Our target is PaREP6, from the TACK group.

Here is its sequence: MSLEEWELIDEELRELRKRRADWDFIRKLSPELREAIEVYIERGDLRGAQHIADAPLDEFIEVLRRAKVWTG

And here is the minibinder we start from: SMIIDALRSMAESLRRRVLRGEISKDDALDEAASLLQQIINLVKYGGPTEEEIERLAEIAKMLLEIRDYVLNN

In silico complex, binder last:
């Protein structure tokens, strides 16, 4: 599988997260949580986003689920 | 690796459930996307060997085929 094929899959998953996102819910969050979710939406990087949120992992995953962006 | 073996097993399980009609279209697409996301995370952040990337590519191709099947049927 080529680098271009990997990048297409990554872009498709990013588009999915953007399409599903509940922006009304996300907009009401604290600035730190909103920034963390936007990083997750853009990159799919759970640990990087959790670090920005400065929250326990299980709590951060629940926020991602409520925002409708949790994919894994 | 144990993670890659698990991902392959889950992709094969998804394929069986799709072919048997045991899972809805929406749930199948969600599960395929979730598995693809885990594969992408390993490729980008997991430091996989060339052999591991090849194994992940095989699983990803299976998941893309499952997705295409679900979208066309």
């Amino acid at each position: 599988m080529s680098l271009e094929e990997w990048e297409l899959i990554d872009e498709e998953l990013r588009e999915l997260r953007k399409r599903r996102a509940d922006w009304d819910f996300i907009r009401k969050l604290s600035p730190e949580l909103r920034e963390a979710i936007e990083v997750y939406i853009e990159r799919g990087d759970l640990r990087g986003a959790q670090h920005i949120a400065d929250a326990p992992l299980d709590e951060f995953i629940e926020v991602l689920r409520r925002a409708k962006v949790w994919t894994g | 690796s144990m993670i890659i073996d698990a991902l392959r097993s889950m992709a094969e399980s998804l394929r069986r459930r799709v072919l048997r009609g045991e899972i809805s279209k929406d749930d199948a697409l969600d599960e395929a996307a979730s598995l693809l996301q885990q594969i992408i995370n390993l490729v980008k952040y997991g430091g996989p060997t060339e052999e591991e990337i090849e194994r992940l590519a095989e699983i990803a191709k299976m998941l893309l085929e499952i997705r295409d099947y679900v979208l066309n049927n």

Every structure and binding outcome we'll discuss is a computer prediction rather than a measurement.

## Variant 1: A57E

Let's begin on the binder's third helix with A57E, which is predicted to weaken binding sharply. The alanine rests against the target's W6. Glutamate keeps that contact and hydrogen bonds to the backbone of target M1, but it brings a negative charge close to target E5. Repulsion or crowding probably outweighs the new bond. The starting design remains our baseline.

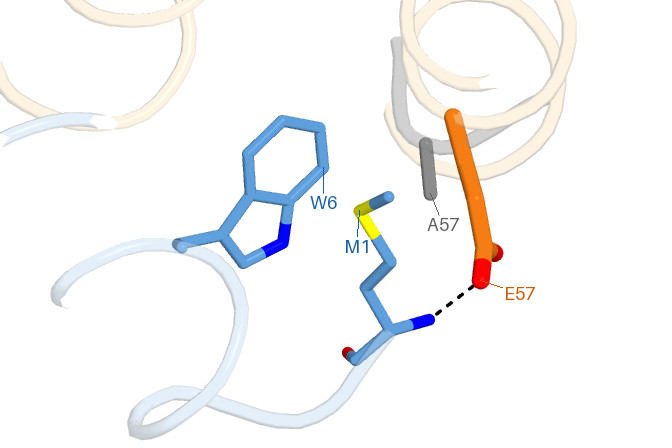
A57E beside target M1 and W6, with the old side chain in gray, the new one in orange and target residues in blue. Only one of the repeated predictions is pictured each time, with dashes for its possible hydrogen bonds; some don't hold up in repeat predictions, and the text doesn't count them.

## Variant 2: K44R

On the second helix we have K44R, and predicted affinity falls. Lysine and arginine both form a salt bridge with target D10, so the charge pairing survives. Binder I40 does lose touch with target L13, but the contacts offer no clear explanation. We keep the lysine.

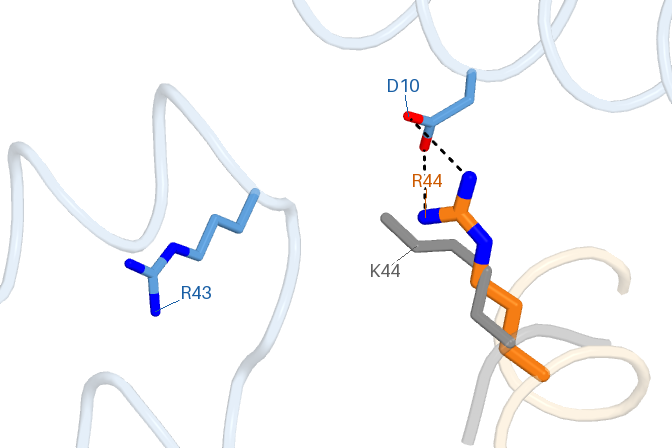
K44R with target D10 and R43.

## Variant 3: L29I, Q37V, I53Y

Together, L29I, Q37V and I53Y are predicted to be very damaging. Binder position 29 has no lasting target contact either way. Valine at 37 still touches target L13 and T71, but gives up G72 and the hydrogen bond to R17. Tyrosine at 53, where isoleucine only grazed target W6, now hydrogen bonds to W6 and the M1 backbone. We can't assign blame within this mixture, and none of it carries forward.

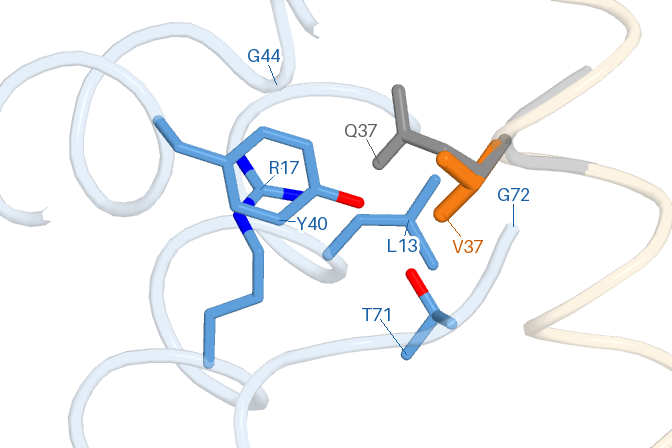
Q37V among target L13, R17, Y40, G44, T71 and G72.

## Variant 4: I40V, Y45H, L56D

With I40V, Y45H and L56D, predicted affinity falls. Binder I40 spans target W6, I9, D10 and L13, whereas the shorter valine reaches only I9. Histidine loses the tyrosine's contact with target D45, and the new aspartate puts a charge against target W6. Poorer hydrophobic coverage is a plausible cause. The baseline stands.

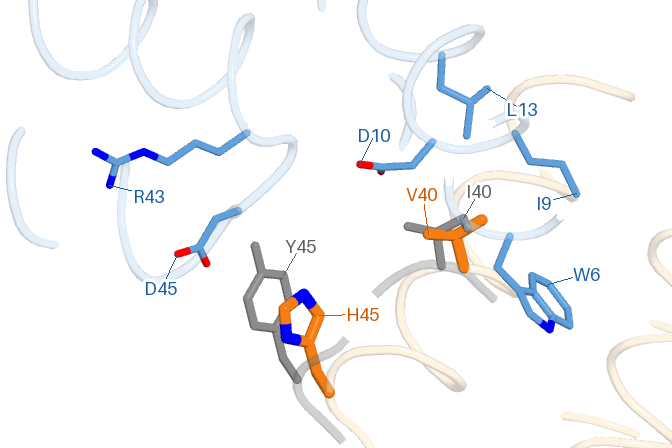
I40V and Y45H with target W6, I9, D10, L13, R43 and D45.

## Variant 5: A33I, I40M, L71K

Now take A33I, I40M and L71K, which together are predicted to strengthen binding. On the second helix, isoleucine at 33 settles against target L16, which alanine hardly reached. Methionine at 40 lies across target W6, I9 and D10, while binder position 71 stays out of the interface. A better hydrophobic fit seems likely, though we can't credit a single change here. This becomes the baseline.

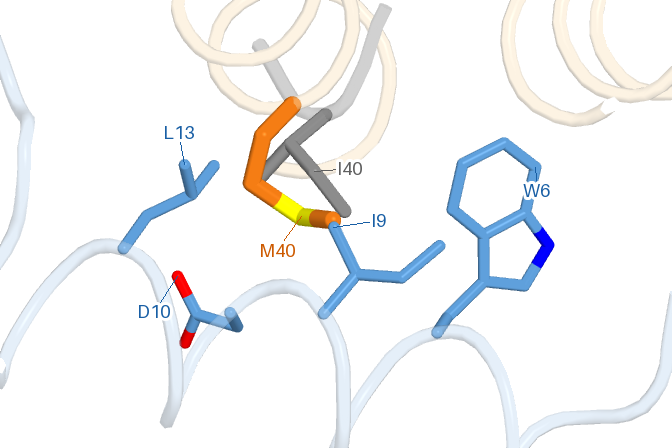
I40M with target W6, I9, D10 and L13.

## Variant 6: Y45F

Y45F is predicted to be tolerated, with binding about the same. Removing the hydroxyl costs a hydrogen bond to the backbone of target R43, but the ring still lies on D45 and also meets G44. That suggests the hydroxyl is dispensable, although new contacts from binder Q37, Q38 and N41 may compensate. The baseline keeps its tyrosine.

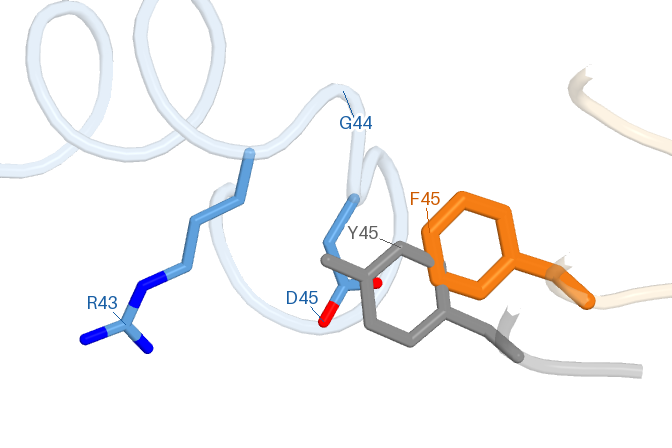
Y45F beside target R43, G44 and D45.

## Variant 7: Q37V, V43Q, K44V

Combine Q37V, V43Q and K44V on the second helix, and predicted affinity falls steeply. The binder can't be placed reliably, so we have only the old contacts to reason from. The valines can't supply the hydrogen bond to target R17 or the salt bridge to D10, and target W6 has a hydrophobic neighbour turned polar. Any of these could matter, and we drop the set.

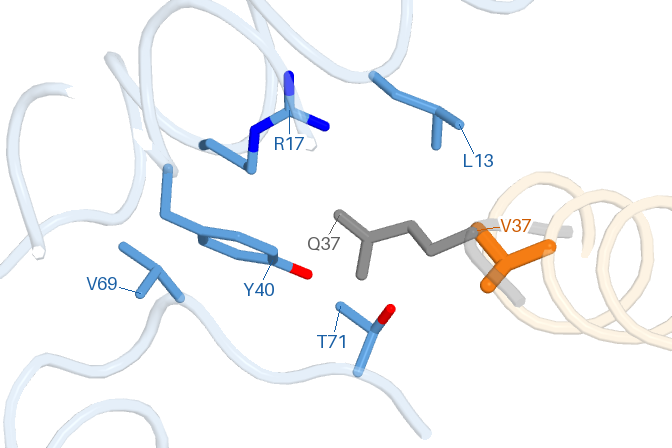
Q37V with target L13, R17, Y40, V69 and T71.

## Variant 8: Q37R

What about Q37R alone? It is predicted to be severely damaging. Glutamine leans on target L13 and hydrogen bonds to R17, but with arginine we get no trustworthy complex. Presumably a long, positive side chain is unwelcome beside the target's own arginine. The baseline is unchanged.

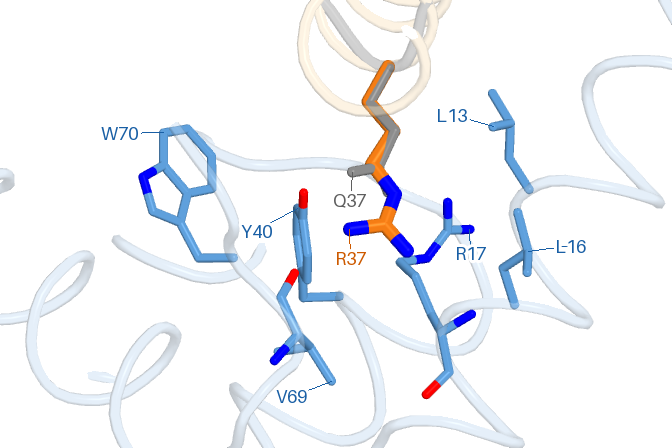
Q37R, laid onto the earlier design's pose, near target L13, L16, R17, Y40, V69 and W70.

## Variant 9: M40I, A57E, R67K

M40I, A57E and R67K are jointly predicted to weaken binding greatly. Isoleucine keeps methionine's target partners, and lysine preserves the salt bridge to target E12. Glutamate again bonds to the backbone of target M1, while binder I53 comes away from target W6. Given variant 1, A57E is the natural suspect, but it isn't isolated here. We keep none of them.

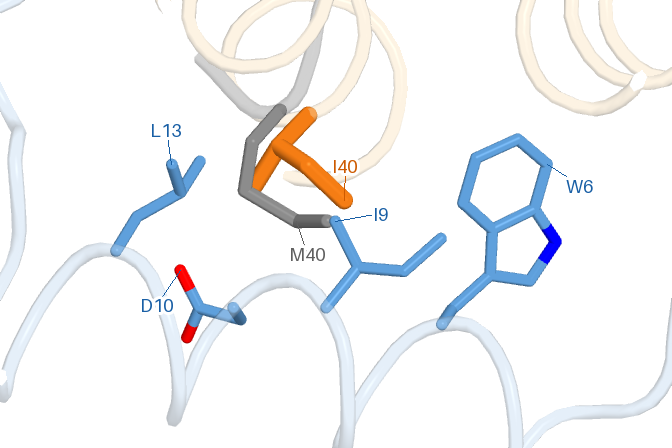
M40I against target W6, I9, D10 and L13.

## Variant 10: A57W

With A57W, predicted affinity falls a long way. Alanine touches target M1 and W6; tryptophan extends to E5 and I9 as well, while binder K61 loses its contact with target M1. Notice that more contact needn't mean a better fit. Since both glutamate and an uncharged ring fare badly, this spot probably has room only for something small. Alanine stays.

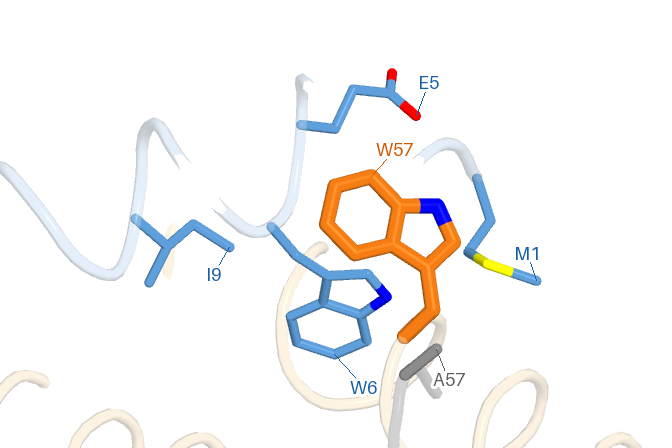
A57W with target M1, E5, W6 and I9.

## Variant 11: M40I

Here M40I comes alone, and it is predicted to weaken binding. Isoleucine touches target W6, I9 and D10 just as methionine does, and even adds L13, so the contacts don't explain the result. Perhaps the flexible, unbranched methionine follows this surface more comfortably. We now know it contributes in this baseline, and we retain it.

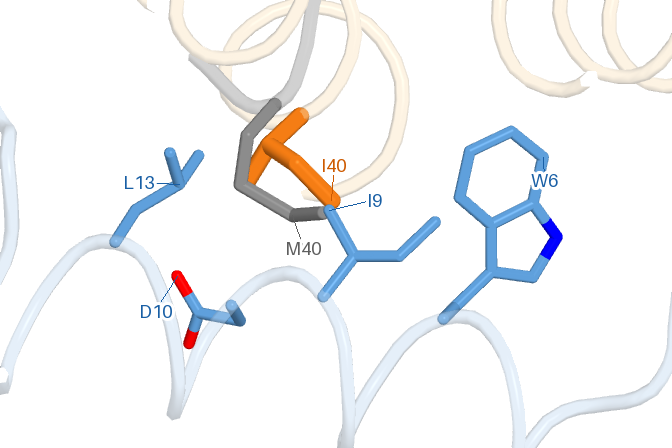
M40I beside target W6, I9, D10 and L13.

## Variant 12: S34L, Q37S, N41L

The combination of S34L, Q37S and N41L is predicted to be highly damaging. In the baseline, binder S34 and N41 only brush the target's loops, while Q37 meets target L13 and R17. The leucines might crowd those loops, or serine might cover L13 poorly, but without a dependable bound structure we can't tell. We leave these changes behind.

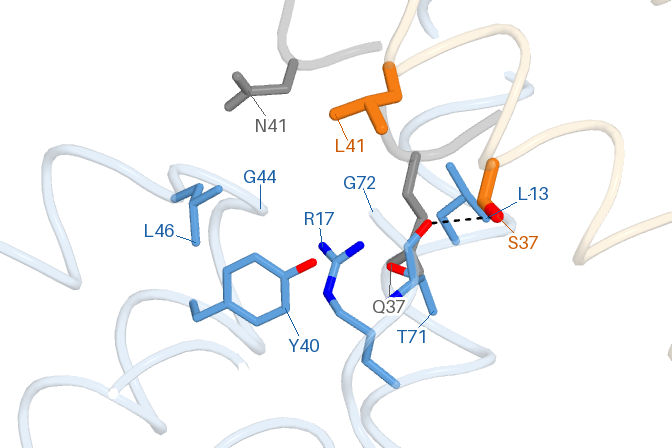
Q37S and N41L among target L13, R17, Y40, G44, L46, T71 and G72.

## Variant 13: Y45L

For Y45L, predicted affinity falls. Tyrosine lies on target D45 and bonds to the R43 backbone, whereas leucine finds no consistent partner. Recall that phenylalanine is tolerated without that bond. The broad, flat ring therefore seems to be what suits this target loop, and tyrosine stays.

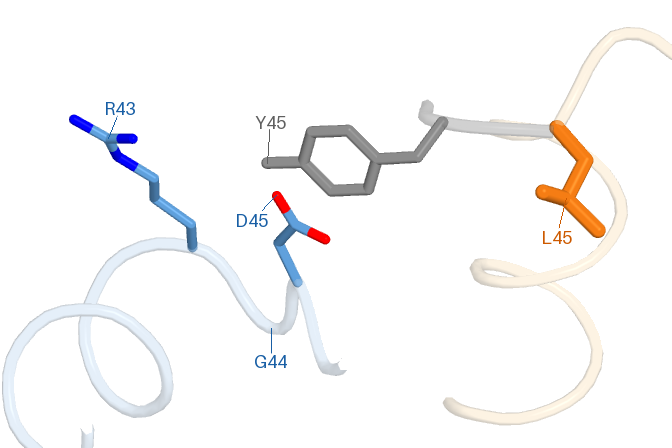
Y45L next to target R43, G44 and D45.

## Variant 14: I33Q, Q37F, A57W

Next come I33Q, Q37F and A57W, predicted to weaken binding drastically. Glutamine at 33 keeps target L16 and adds W70. Phenylalanine at 37 leaves target L13 and spreads over R17, Y40, G44 and the tail from W70 to G72. Tryptophan at 57, already costly alone, could account for the loss, so we learn little about its companions. The baseline holds.

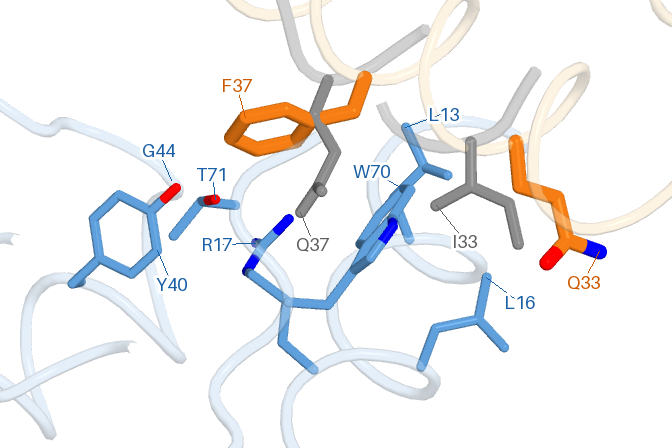
Q37F and I33Q with target L13, L16, R17, Y40, G44, W70 and T71.

## Variant 15: S34D, V43A, K61M

With S34D, V43A and K61M, predicted affinity plunges. No reliable binding arrangement emerges, so any explanation is tentative. Aspartate brings a charge near the target's tail, alanine shortens a side chain that touched target W6, and methionine replaces the lysine that rested on target M1. None is carried forward.

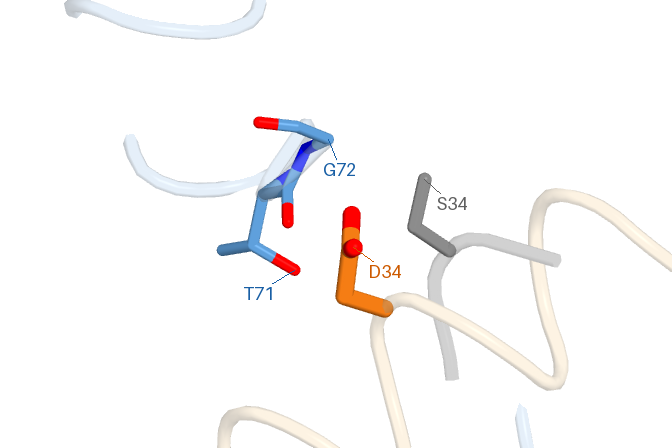
S34D near target T71 and G72.

## Variant 16: Q37V

Now Q37V appears by itself, and it is predicted to be advantageous. Valine gives up the hydrogen bond to target R17, keeps L13 and picks up G72. Around it, binder D30 and I33 engage target W70, and binder Q38 meets target G72. A compact hydrophobic residue may let the target's tail settle closer. This is our new baseline.

Think back to variant 7, built on the same design. Its loss now points to V43Q, K44V or their interplay with this valine. A useful change can hide inside a poor combination.

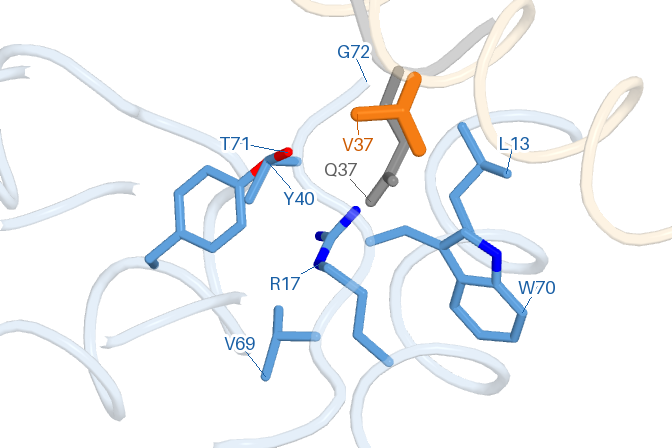
Q37V among target L13, R17, Y40, V69, W70, T71 and G72.

## Variant 17: I33A

I33A is predicted to weaken binding dramatically. Isoleucine sits against both L16 on the target's helix and W70 on its tail, and alanine scarcely reaches either. The hydrogen bond from binder D30 to target W70 also disappears. We can infer that the isoleucine fills a hydrophobic gap and steadies the tail, and it stays.

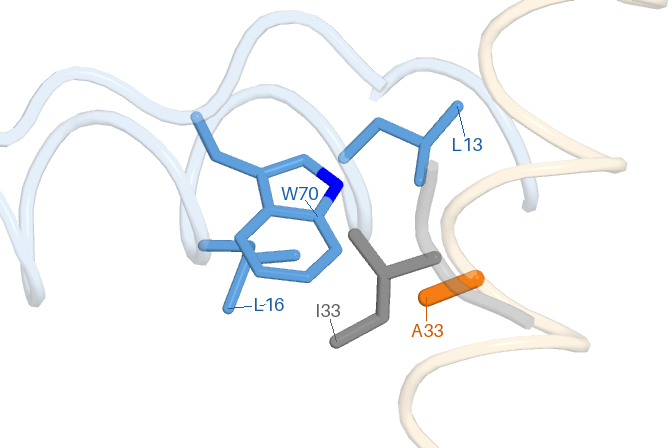
I33A with target L13, L16 and W70.

## Variant 18: A57E

On this baseline, A57E is predicted to be very damaging. Alanine nestles against target M1 and W6, while the glutamate variant has no credible placement to inspect. That agrees with our reading of this position as a tight spot, and alanine remains.

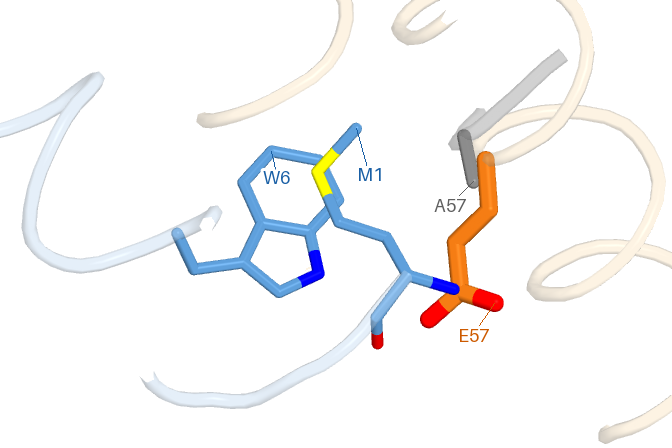
A57E next to target M1 and W6.

## Variant 19: M40I, E54Q, K61M

With M40I, E54Q and K61M, predicted affinity falls sharply. In the baseline, binder M40 covers target W6, I9, D10 and L13, binder K61 touches target M1, and binder E54 has no regular partner. The new complex is too uncertain to read. M40I probably contributes, given variant 11, but we can't divide up the loss. The baseline stands.

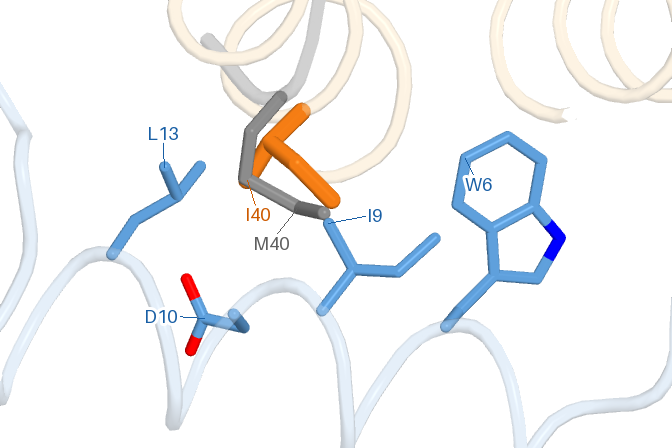
M40I shown with target W6, I9, D10 and L13.

## What this target wants

So our best design is variant 16, carrying A33I, Q37V, I40M and L71K. It is predicted to bind far more strongly than the starting design, and its interface is modelled with confidence.

Here is its sequence: SMIIDALRSMAESLRRRVLRGEISKDDALDEAISLLVQIMNLVKYGGPTEEEIERLAEIAKMLLEIRDYVKNN

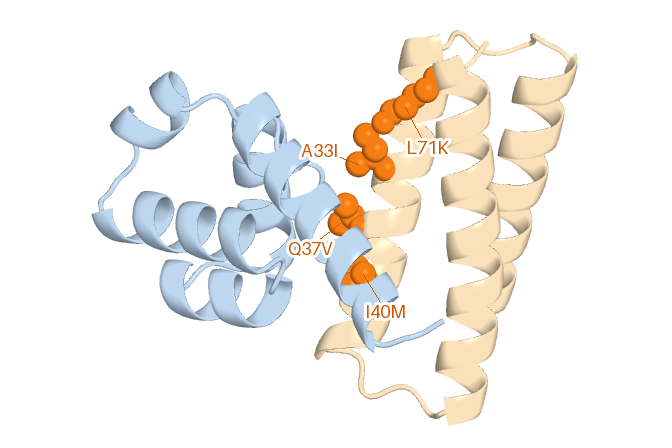
The final complex, with the target in pale blue, the binder in pale orange and side chains that differ from the start as orange spheres.

What should you take away? The predictions favor a hydrophobic face matched to the target's W6, I9, L13 and L16. On the binder, the clearest evidence supports isoleucine at 33 to reach target L16 and W70, compact valine at 37 beside the tail, methionine at 40 and a small alanine at 57. Binder L36, I39, V43, I53, A60 and L64 complete that face, though none is tested alone.

Around it, the predictions favor a tyrosine or phenylalanine ring at binder position 45, and lysine over arginine at 44, opposite target D10. The modelled interface also pairs binder D30 with target R20 and binder R67 with target E12, although we haven't isolated their value.

As for what to avoid on the binder, the predictions argue against bulk or negative charge at 57, arginine at 37, leucine at 45, isoleucine at 40 and shrinking 33 to alanine. They favor side chains that fit the available space, even over ones that touch more of the target.